The target is a DUF2171 domain-containing protein from Alphaproteobacteria: MADHDHSAIKEHMHVIGADGVHIGTVYHLDGERIKLTRADSGDGRHHYLPAGLVASVDGDTVRLSANAANAVDLFEE

The starting binder is a nanobody (VHH), numbered sequentially along the chain: QVQLQESGGGLVQAGGSLKLSCTASGLTSSIDSLGWFRQIARKKREFVASINLRYGLLNYLDSVKGRFIISRDDAKNTLYLQMNSLKPEDTAVYYCAAIRVIRSPRGIKVYSYWGQGTQVTVSS

Co-folded model of the target and the binder:
């Protein structure tokens, strides 16, 4: 876990693409990956995003460096 | 049909302020967010600020945080962008956007509806 740039990521935060589009909700930080809740996934499964995609964390929002459609293409198993 | 019309652009000195307006019509329940994007000459259109309609979340491009304020008047279907402490690098055509999101097991599809744009020019 990279404490200095990912320690602010908490359960229930909203994940937004660089274009402002809502992607999902944080379940928890899982190593170098962000695990998303099933409720917002569109397919009922947990998806993972590389924590390296995070551009900023502000309030209840994690904003990614990629637009939402592109970020979803980078989902990990 | 989603229709968006911006107004309020113009010429302003650095350090000044402008307030942009966007009148929206034809919004449906599938609209995820309303927002502002800008296009600086010879560059891709970039995100500036948005309001997520489901969660009420406000998001800002890092370089405008603390200077720009997005707000909405739901009764009038009008989106605003208050721009304070303007800098020459804020010079751009500003577009109002409505973002529709379709979620599926295979991913998401994003459909964007745009206004005509309003020019903001910040002189040094």
């Amino acid at each position: 876990m990279a404490d200095h740039d990912h320690s602010a990521i908490k359960e229930h935060m909203h994940v937004i693409g660089a274009d402002g589009v809502h992607i999902g909700t944080v379940y928890h930080l899982d190593g170098e990956r962000i695990k998303l809740t099933r409720a917002d996934s569109g397919d009922g499964r947990h998806h993972y995003l590389p924590a390296g995609l995070v551009a900023s964390v502000d309030g209840d929002t994690v904003r990614l460096s990629a637009n939402a459609a592109n970020a979803v293409d980078l989902f990990e198993e | 049909q989603v229709q968006l019309q911006e107004s309020g652009g113009g010429l302003v000195q650095a350090g000044g302020s402008l307030k942009l307006s966007c009148t929206a019509s034809g919004l449906t329940s599938s609209i995820d967010s309303l927002g502002w994007f800008r296009q600086i000459a010879r560059k891709k259109r970039e995100f500036v600020a948005s309001i997520n309609l489901r969660y009420g979340l406000l998001n800002y491009l890092d370089s405008v945080k603390g200077r720009f304020i997005i707000s909405r008047d739901d009764a009038k279907n009008t989106l605003y962008l208050q721009m304070n402490s303007l800098k020459p690098e804020d010079t751009a055509v500003y577009y109002c956007a409505a973002i529709r999101v379709i979620r599926s097991p295979r991913g998401i599809k994003v459909y964007s509806y745009w206004g005509q744009g309003t020019q903001v020019t910040v002189s040094s």

The site centers on the target's Ala18–His22 loop. The binder's framework Phe37 and Phe47 rest against it, CDR2 reaches the strand carrying target His14 and Ile16, and CDR3 extends over target Val21 toward the Asp40–Asp43 loop and the helix bearing Ala68 and Val72. All structures and binding effects here are computed, and none has been tested by experiment.

## Step 1: Glutamates in CDR3

The pair p.Arg103Glu + p.Ser112Glu is computed to be favorable and becomes the working design. The pose shifts, and binder residue 103 trades a hydrogen bond to the target's His22 backbone for a salt bridge with Arg38 and hydrogen bonds to His47 and Asp40. These may outweigh the cost of placing Glu103 and Glu112 near target Asp40 and Asp19, respectively.

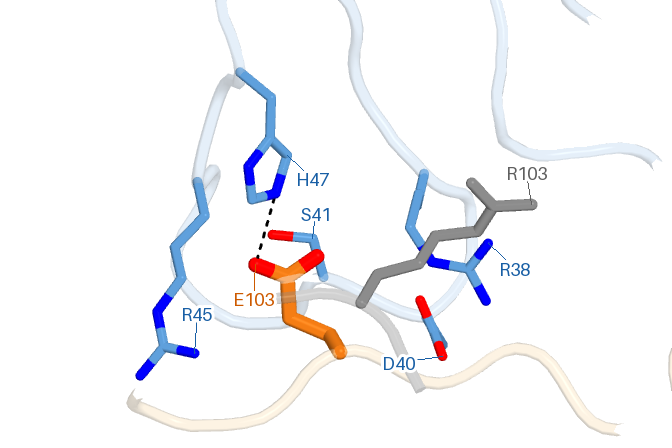
p.Arg103Glu near target Arg38, Asp40 and His47, with the old side chain gray (overlaid on the new pose), the new one orange and target residues blue. The close-ups each come from a single predicted structure, whose polar contacts are dashed; the discussion ignores those that don't recur across predictions.

## Step 2: Rings in CDR2

Against that design, p.Tyr55His + p.Leu57Trp + p.Ser104Asn is computed to be unfavorable. In a shifted pose, binder His55 turns to target Asp40 while Trp57 takes over the packing on target His14 and His22. Binder residue 104 loses its backbone hydrogen bond to target Arg45, and Ser50 its bond to target Gly20, losses the new packing apparently cannot repay.

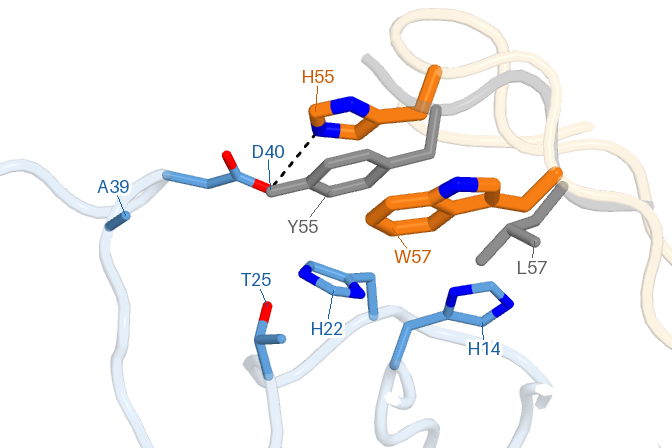
p.Tyr55His + p.Leu57Trp beside target His14, His22 and Asp40.

## Step 3: Positions 50, 57 and 107

With p.Ser50Leu + p.Leu57Asn + p.Gly107Ser, the computed effect is neutral, and the working design stays. Binder Leu50 replaces a hydrogen bond to the target's Gly20 backbone with packing on Gly20 and Val21, plausibly an even exchange. Asn57 still lies against target His14, and binder Lys109 gains a salt bridge to target Asp73.

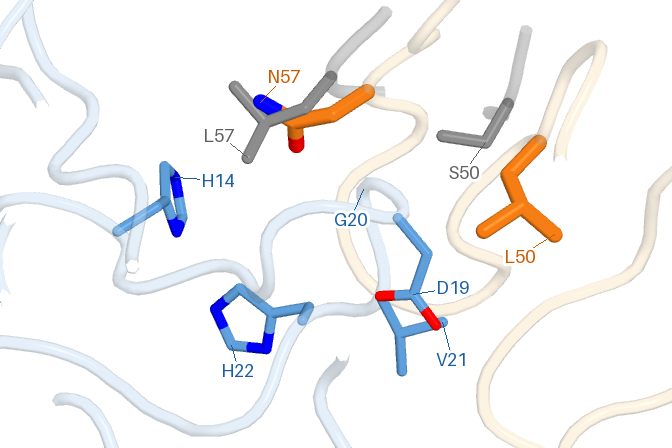
p.Ser50Leu + p.Leu57Asn near target His14, Gly20 and Val21.

## Step 4: CDR1 and CDR2

The combination p.Asp32Leu + p.Ser50His is computed to be unfavorable. The nanobody docks differently, with Leu32 on target Gly52 and His50 bonded to the target's Ser65 backbone. The imidazole may fit poorly where serine met the central loop, though neither edit is tested alone.

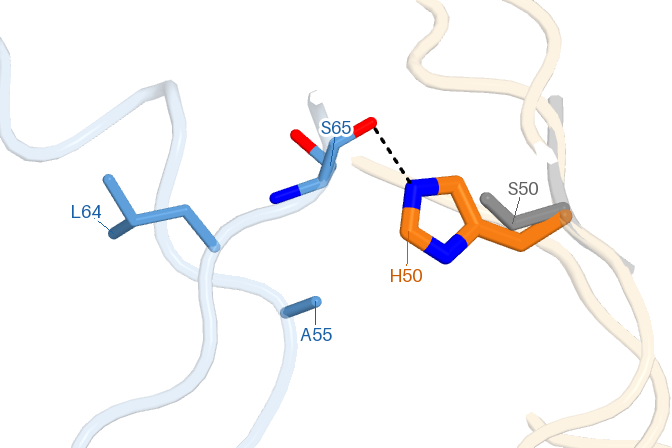
p.Ser50His near target Leu64 and Ser65, with the old binder overlaid on the new pose.

## Step 5: Smaller side chains

Next, p.Ser33Ala + p.Asn59Ser is computed to be favorable and is carried forward. Binder Ala33 only grazes the target, but Ser59 hydrogen-bonds to target Arg63, where asparagine made only glancing contacts nearby. The pose shifts so that binder Ser50 and Asn52 bond to the backbone of target Asp19 and Gly20, respectively, probably a closer fit to the loop.

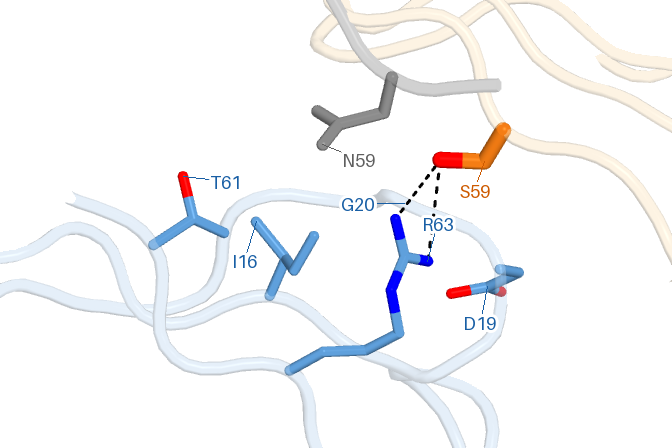
p.Asn59Ser among target Ile16, Thr61 and Arg63.

## Step 6: Positions 50, 54 and 108

A strongly unfavorable effect is computed for p.Ser50Asn + p.Arg54His + p.Ile108Asp. No reliable pose emerges, so only the old contacts offer clues. Binder Ser50 bonds to target Asp19, Arg54 leans on target His22, and Ile108 packs against target His47, Val72 and Phe75. A carboxylate on that largely hydrophobic patch is a plausible liability.

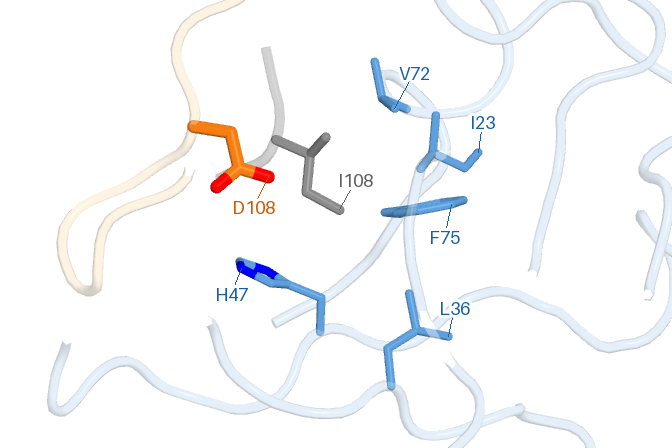
p.Ile108Asp laid onto the earlier pose, near target His47, Val72 and Phe75.

## Step 7: Three hydrophobic substitutions

The set p.Asn52Ile + p.Leu57Tyr + p.Arg106Leu is computed to be highly unfavorable, and its placement is uncertain. Binder Leu57 and Arg106 are only marginal contacts in the working design. Suspicion therefore falls on position 52, where isoleucine cannot supply asparagine's side-chain hydrogen bond to the target's Gly20 backbone.

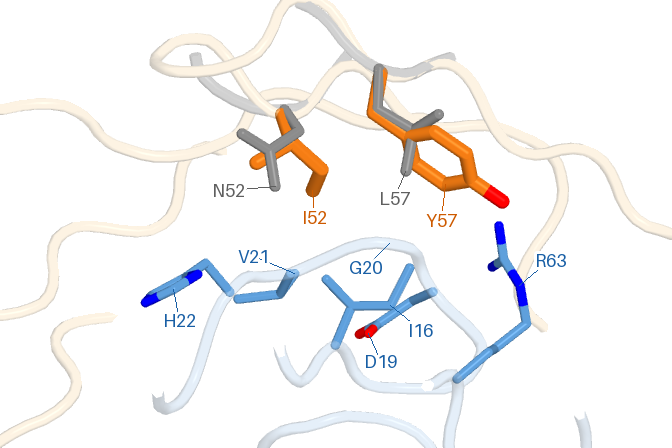
p.Asn52Ile + p.Leu57Tyr laid onto the earlier pose, near target Ile16, Gly20 and Arg63.

## Step 8: Amide to acid

On its own, p.Asn52Asp is computed to be very unfavorable, again without a dependable pose. Aspartate preserves the shape but cannot donate a hydrogen bond to the target's Gly20 carbonyl, and it brings negative charge toward a loop containing Asp19. Either could explain the result.

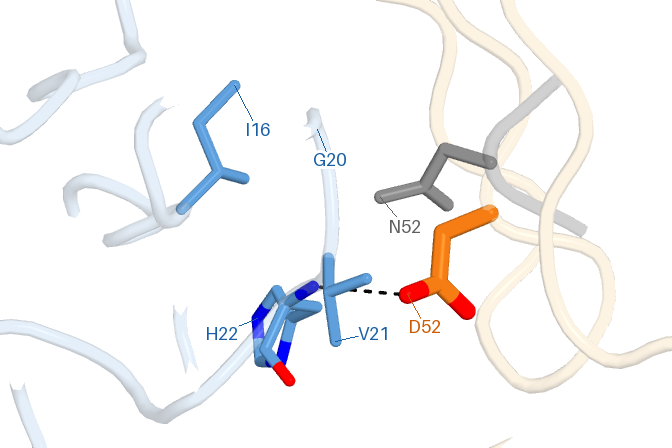
p.Asn52Asp beside target Gly20, Val21 and His22.

## Step 9: Charge and flexibility in CDR3

The computed effect of p.Glu103Arg + p.Pro105Gly + p.Tyr111Glu is favorable, making this the working design. Binder Glu103 had come to merely rest on target Ala39, whereas the restored arginine forms a salt bridge and a hydrogen bond with target Asp40 and packs on Gly42. The best charge at 103 thus seems to depend on pose.

Binder Ser104 now pairs backbone to backbone with target Asp43, perhaps helped by the flexibility of Gly105, and binder Arg54 also reaches target Asp40. Glu111 makes no lasting contact.

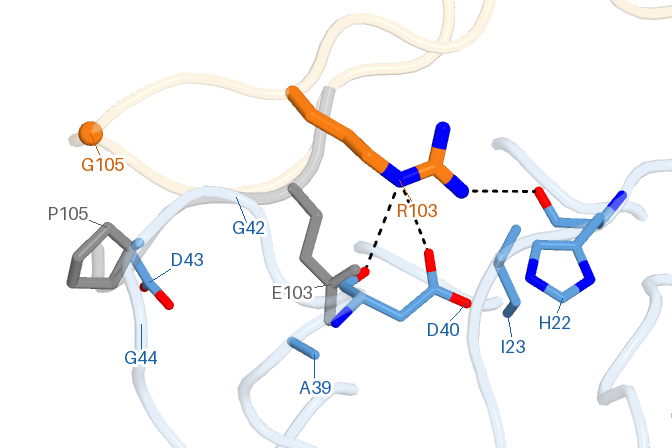
p.Glu103Arg + p.Pro105Gly along target Asp40, Gly42 and Asp43.

## Step 10: Larger side chains

Introducing p.Tyr55Trp + p.Gly107Gln is computed to be unfavorable. Binder Trp55 keeps the packing on target His14 and His22 and adds Ile16, but loses tyrosine's hydrogen bond to His22. Gln107 finds no steady partner. The pose shifts and the binder's salt bridges to target Asp40 and its pairing with Asp43 disappear, which likely outweighs the extra packing.

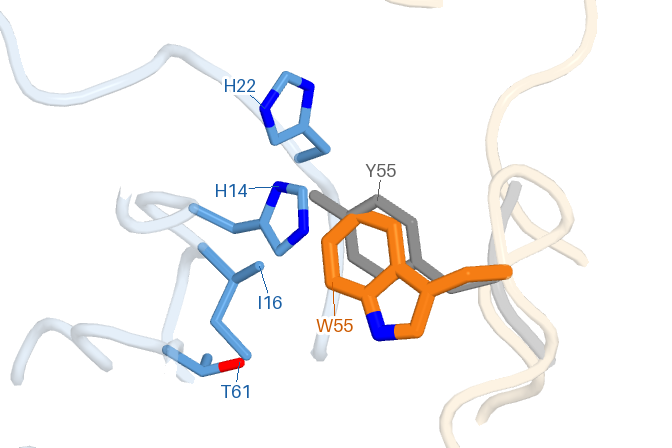
p.Tyr55Trp against target His14, Ile16 and His22.

## Step 11: Two serines

For p.Ser59Ala + p.Ser104Lys, the outcome is computed to be sharply unfavorable. Binder residue 59 loses its hydrogen bond to target Arg63, and residue 104 its pairing with target Asp43. With both anchors gone, the nanobody adopts another pose, leaving Ala59 on target Ala66.

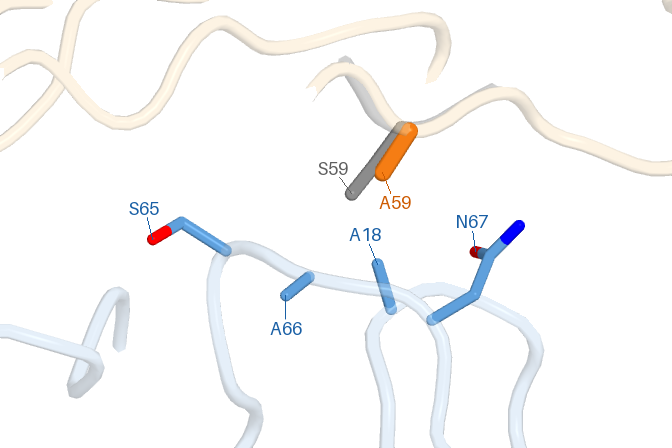
p.Ser59Ala near target Ser65 and Ala66, with the old binder overlaid on the new pose.

## Step 12: Threonine at 55

The single edit p.Tyr55Thr is computed to be unfavorable. Threonine keeps a hydroxyl but appears too short to reach target His14 and His22, and neighboring binder Arg54 also lets go of target His22 and Asp40. Tyrosine's value seems to lie in both its ring and its distant hydroxyl.

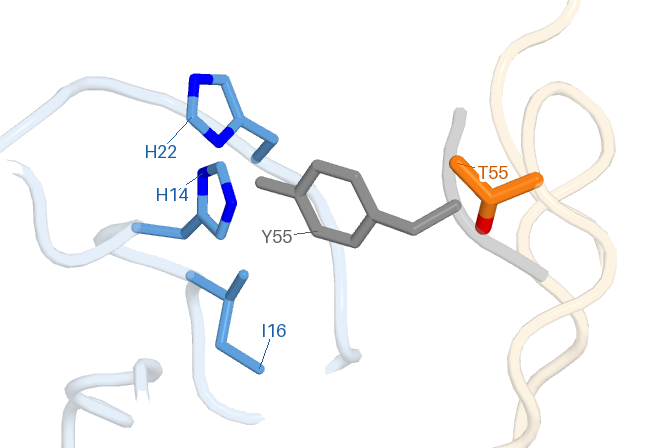
p.Tyr55Thr near target His14 and His22.

## Step 13: Positions 59, 99 and 112

Together, p.Ser59Asn + p.Ile99Val + p.Glu112Arg are computed to be strongly unfavorable. Binder Arg112 turns a like-charge encounter with target Asp19 into a salt bridge. However, Asn59 swaps the bond to target Arg63 for packing on Ile16, and Val99 scarcely reaches target Val21. In the shifted pose, binder Ser50 and Asn52 lose their bonds to the central loop, probably the greater cost.

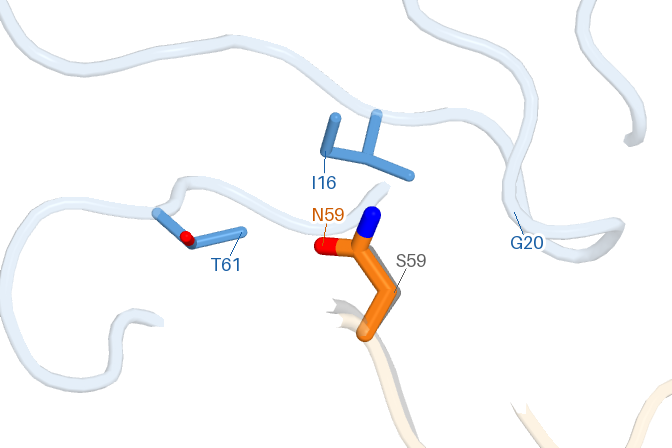
p.Ser59Asn near target Ile16 and Thr61, with the old binder overlaid on the new pose.

## Step 14: The CDR3 tip

Though chemically modest, p.Ser104Ala + p.Gly107Ser is computed to be very unfavorable. The pose changes, Ala104 no longer pairs with target Asp43, and Ser107 moves from beside target Ser41 and Asp43 to brush Gly31. Alanine could make the same backbone bond, so an altered loop conformation is a reasonable guess.

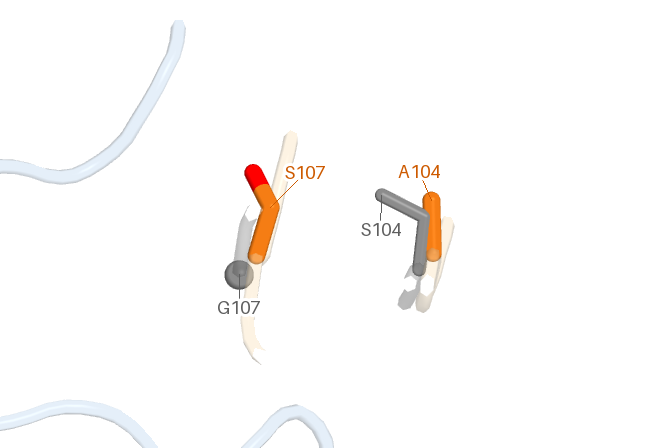
p.Ser104Ala + p.Gly107Ser, with the old binder overlaid on the new pose and no target residue near enough to draw.

## Step 15: Asparagine at 54

Alone, p.Arg54Asn is computed to be favorable and joins the working design. The binder gives up a salt bridge to target Asp40, and its packing on target His22 dwindles to a light touch. The contacts do not explain the gain, though the bridge may be redundant with that of binder Arg103.

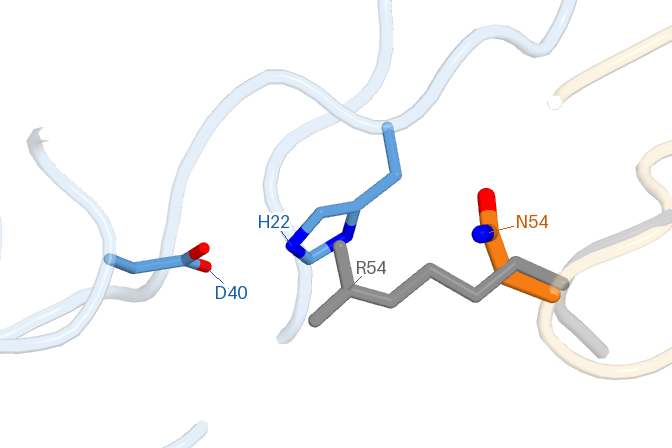
p.Arg54Asn near target His22 and Asp40.

## Step 16: Three CDR3 positions

The effect of p.Arg103Thr + p.Ser104Ala + p.Ile108Phe is computed to be unfavorable. Binder Phe108 spreads across target Ile23, His47, Val72 and Phe75, more broadly than isoleucine, and Thr103 hydrogen-bonds to target Gly42. These gains apparently fail to replace the salt bridge to target Asp40 and residue 104's pairing with target Asp43.

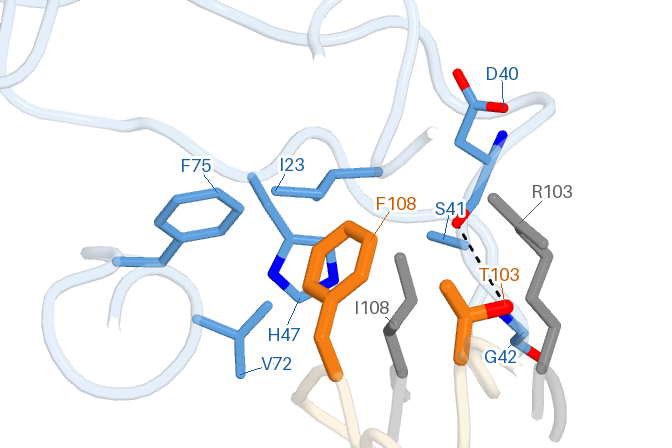
p.Arg103Thr + p.Ile108Phe among target Asp40, Gly42, Val72 and Phe75.

## Step 17: Positions 33 and 52

A large unfavorable change is computed for p.Ala33Met + p.Asn52His. Binder Met33 now packs on target Gly20 and Val21, and His52 retains the bond to Gly20. Yet the pose shifts, breaking the hydrogen bonds from binder Ser50 to target Asp19 and from binder Tyr55 to target His22. Added bulk may be pushing the loop out of register.

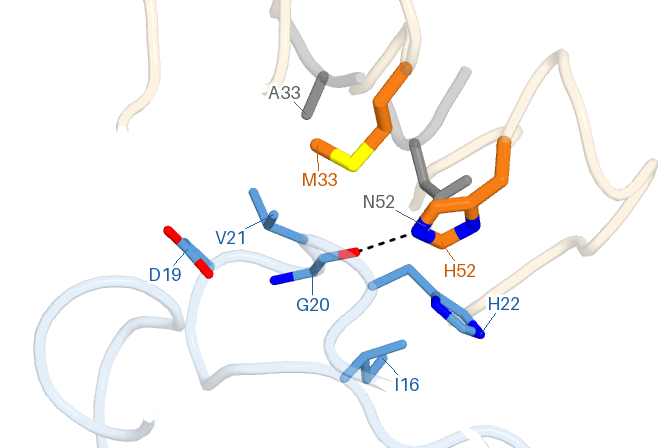
p.Ala33Met + p.Asn52His against target Gly20, Val21 and His22.

## What the target favors

The best design comes from step 15 and carries p.Ser33Ala + p.Arg54Asn + p.Asn59Ser + p.Pro105Gly + p.Tyr111Glu + p.Ser112Glu. It is computed to be far more favorable than the start, with a confidently modeled interface.

Its sequence is: QVQLQESGGGLVQAGGSLKLSCTASGLTSSIDALGWFRQIARKKREFVASINLNYGLLSYLDSVKGRFIISRDDAKNTLYLQMNSLKPEDTAVYYCAAIRVIRSGRGIKVEEYWGQGTQVTVSS

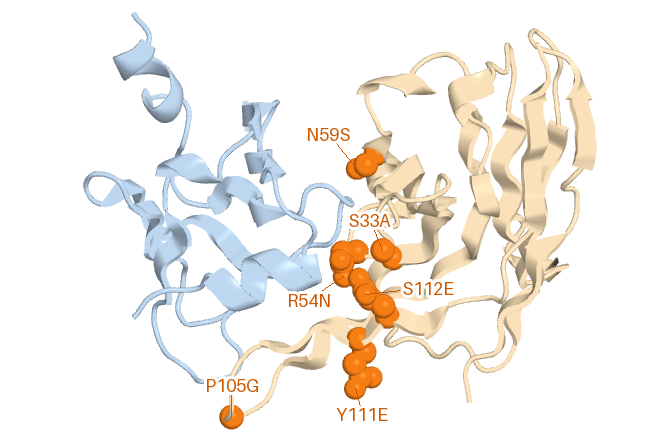
The final complex, with the target pale blue, the binder pale orange and side chains that differ from the start as orange spheres.

The predictions favor compact polar side chains in CDR2: binder Ser50 and Asn52 for the target's Asp19–Gly20 backbone, and Ser59 for target Arg63. Binder Tyr55 supplies both packing and a hydrogen bond at the target's histidines. In CDR3 they favor Arg103 opposite target Asp40, and Ser104, followed by glycine, pairing with target Asp43. Hydrophobic residues complete the interface, with binder Phe47 on target Ala18 and Asp19, Ile99 on Val21, Ile108 on Phe75 and Val110 on the helix.

Single edits argue against an acid at binder position 52, a short side chain at 55, and arginine rather than asparagine at 54. Combined edits suggest, less firmly, avoiding bulk at 33 and 52, charge at 108, and replacement of Ser59 or Ser104. Extra packing or a new salt bridge is not predicted to help when it comes at the expense of the hydrogen bonds to the target's two loops.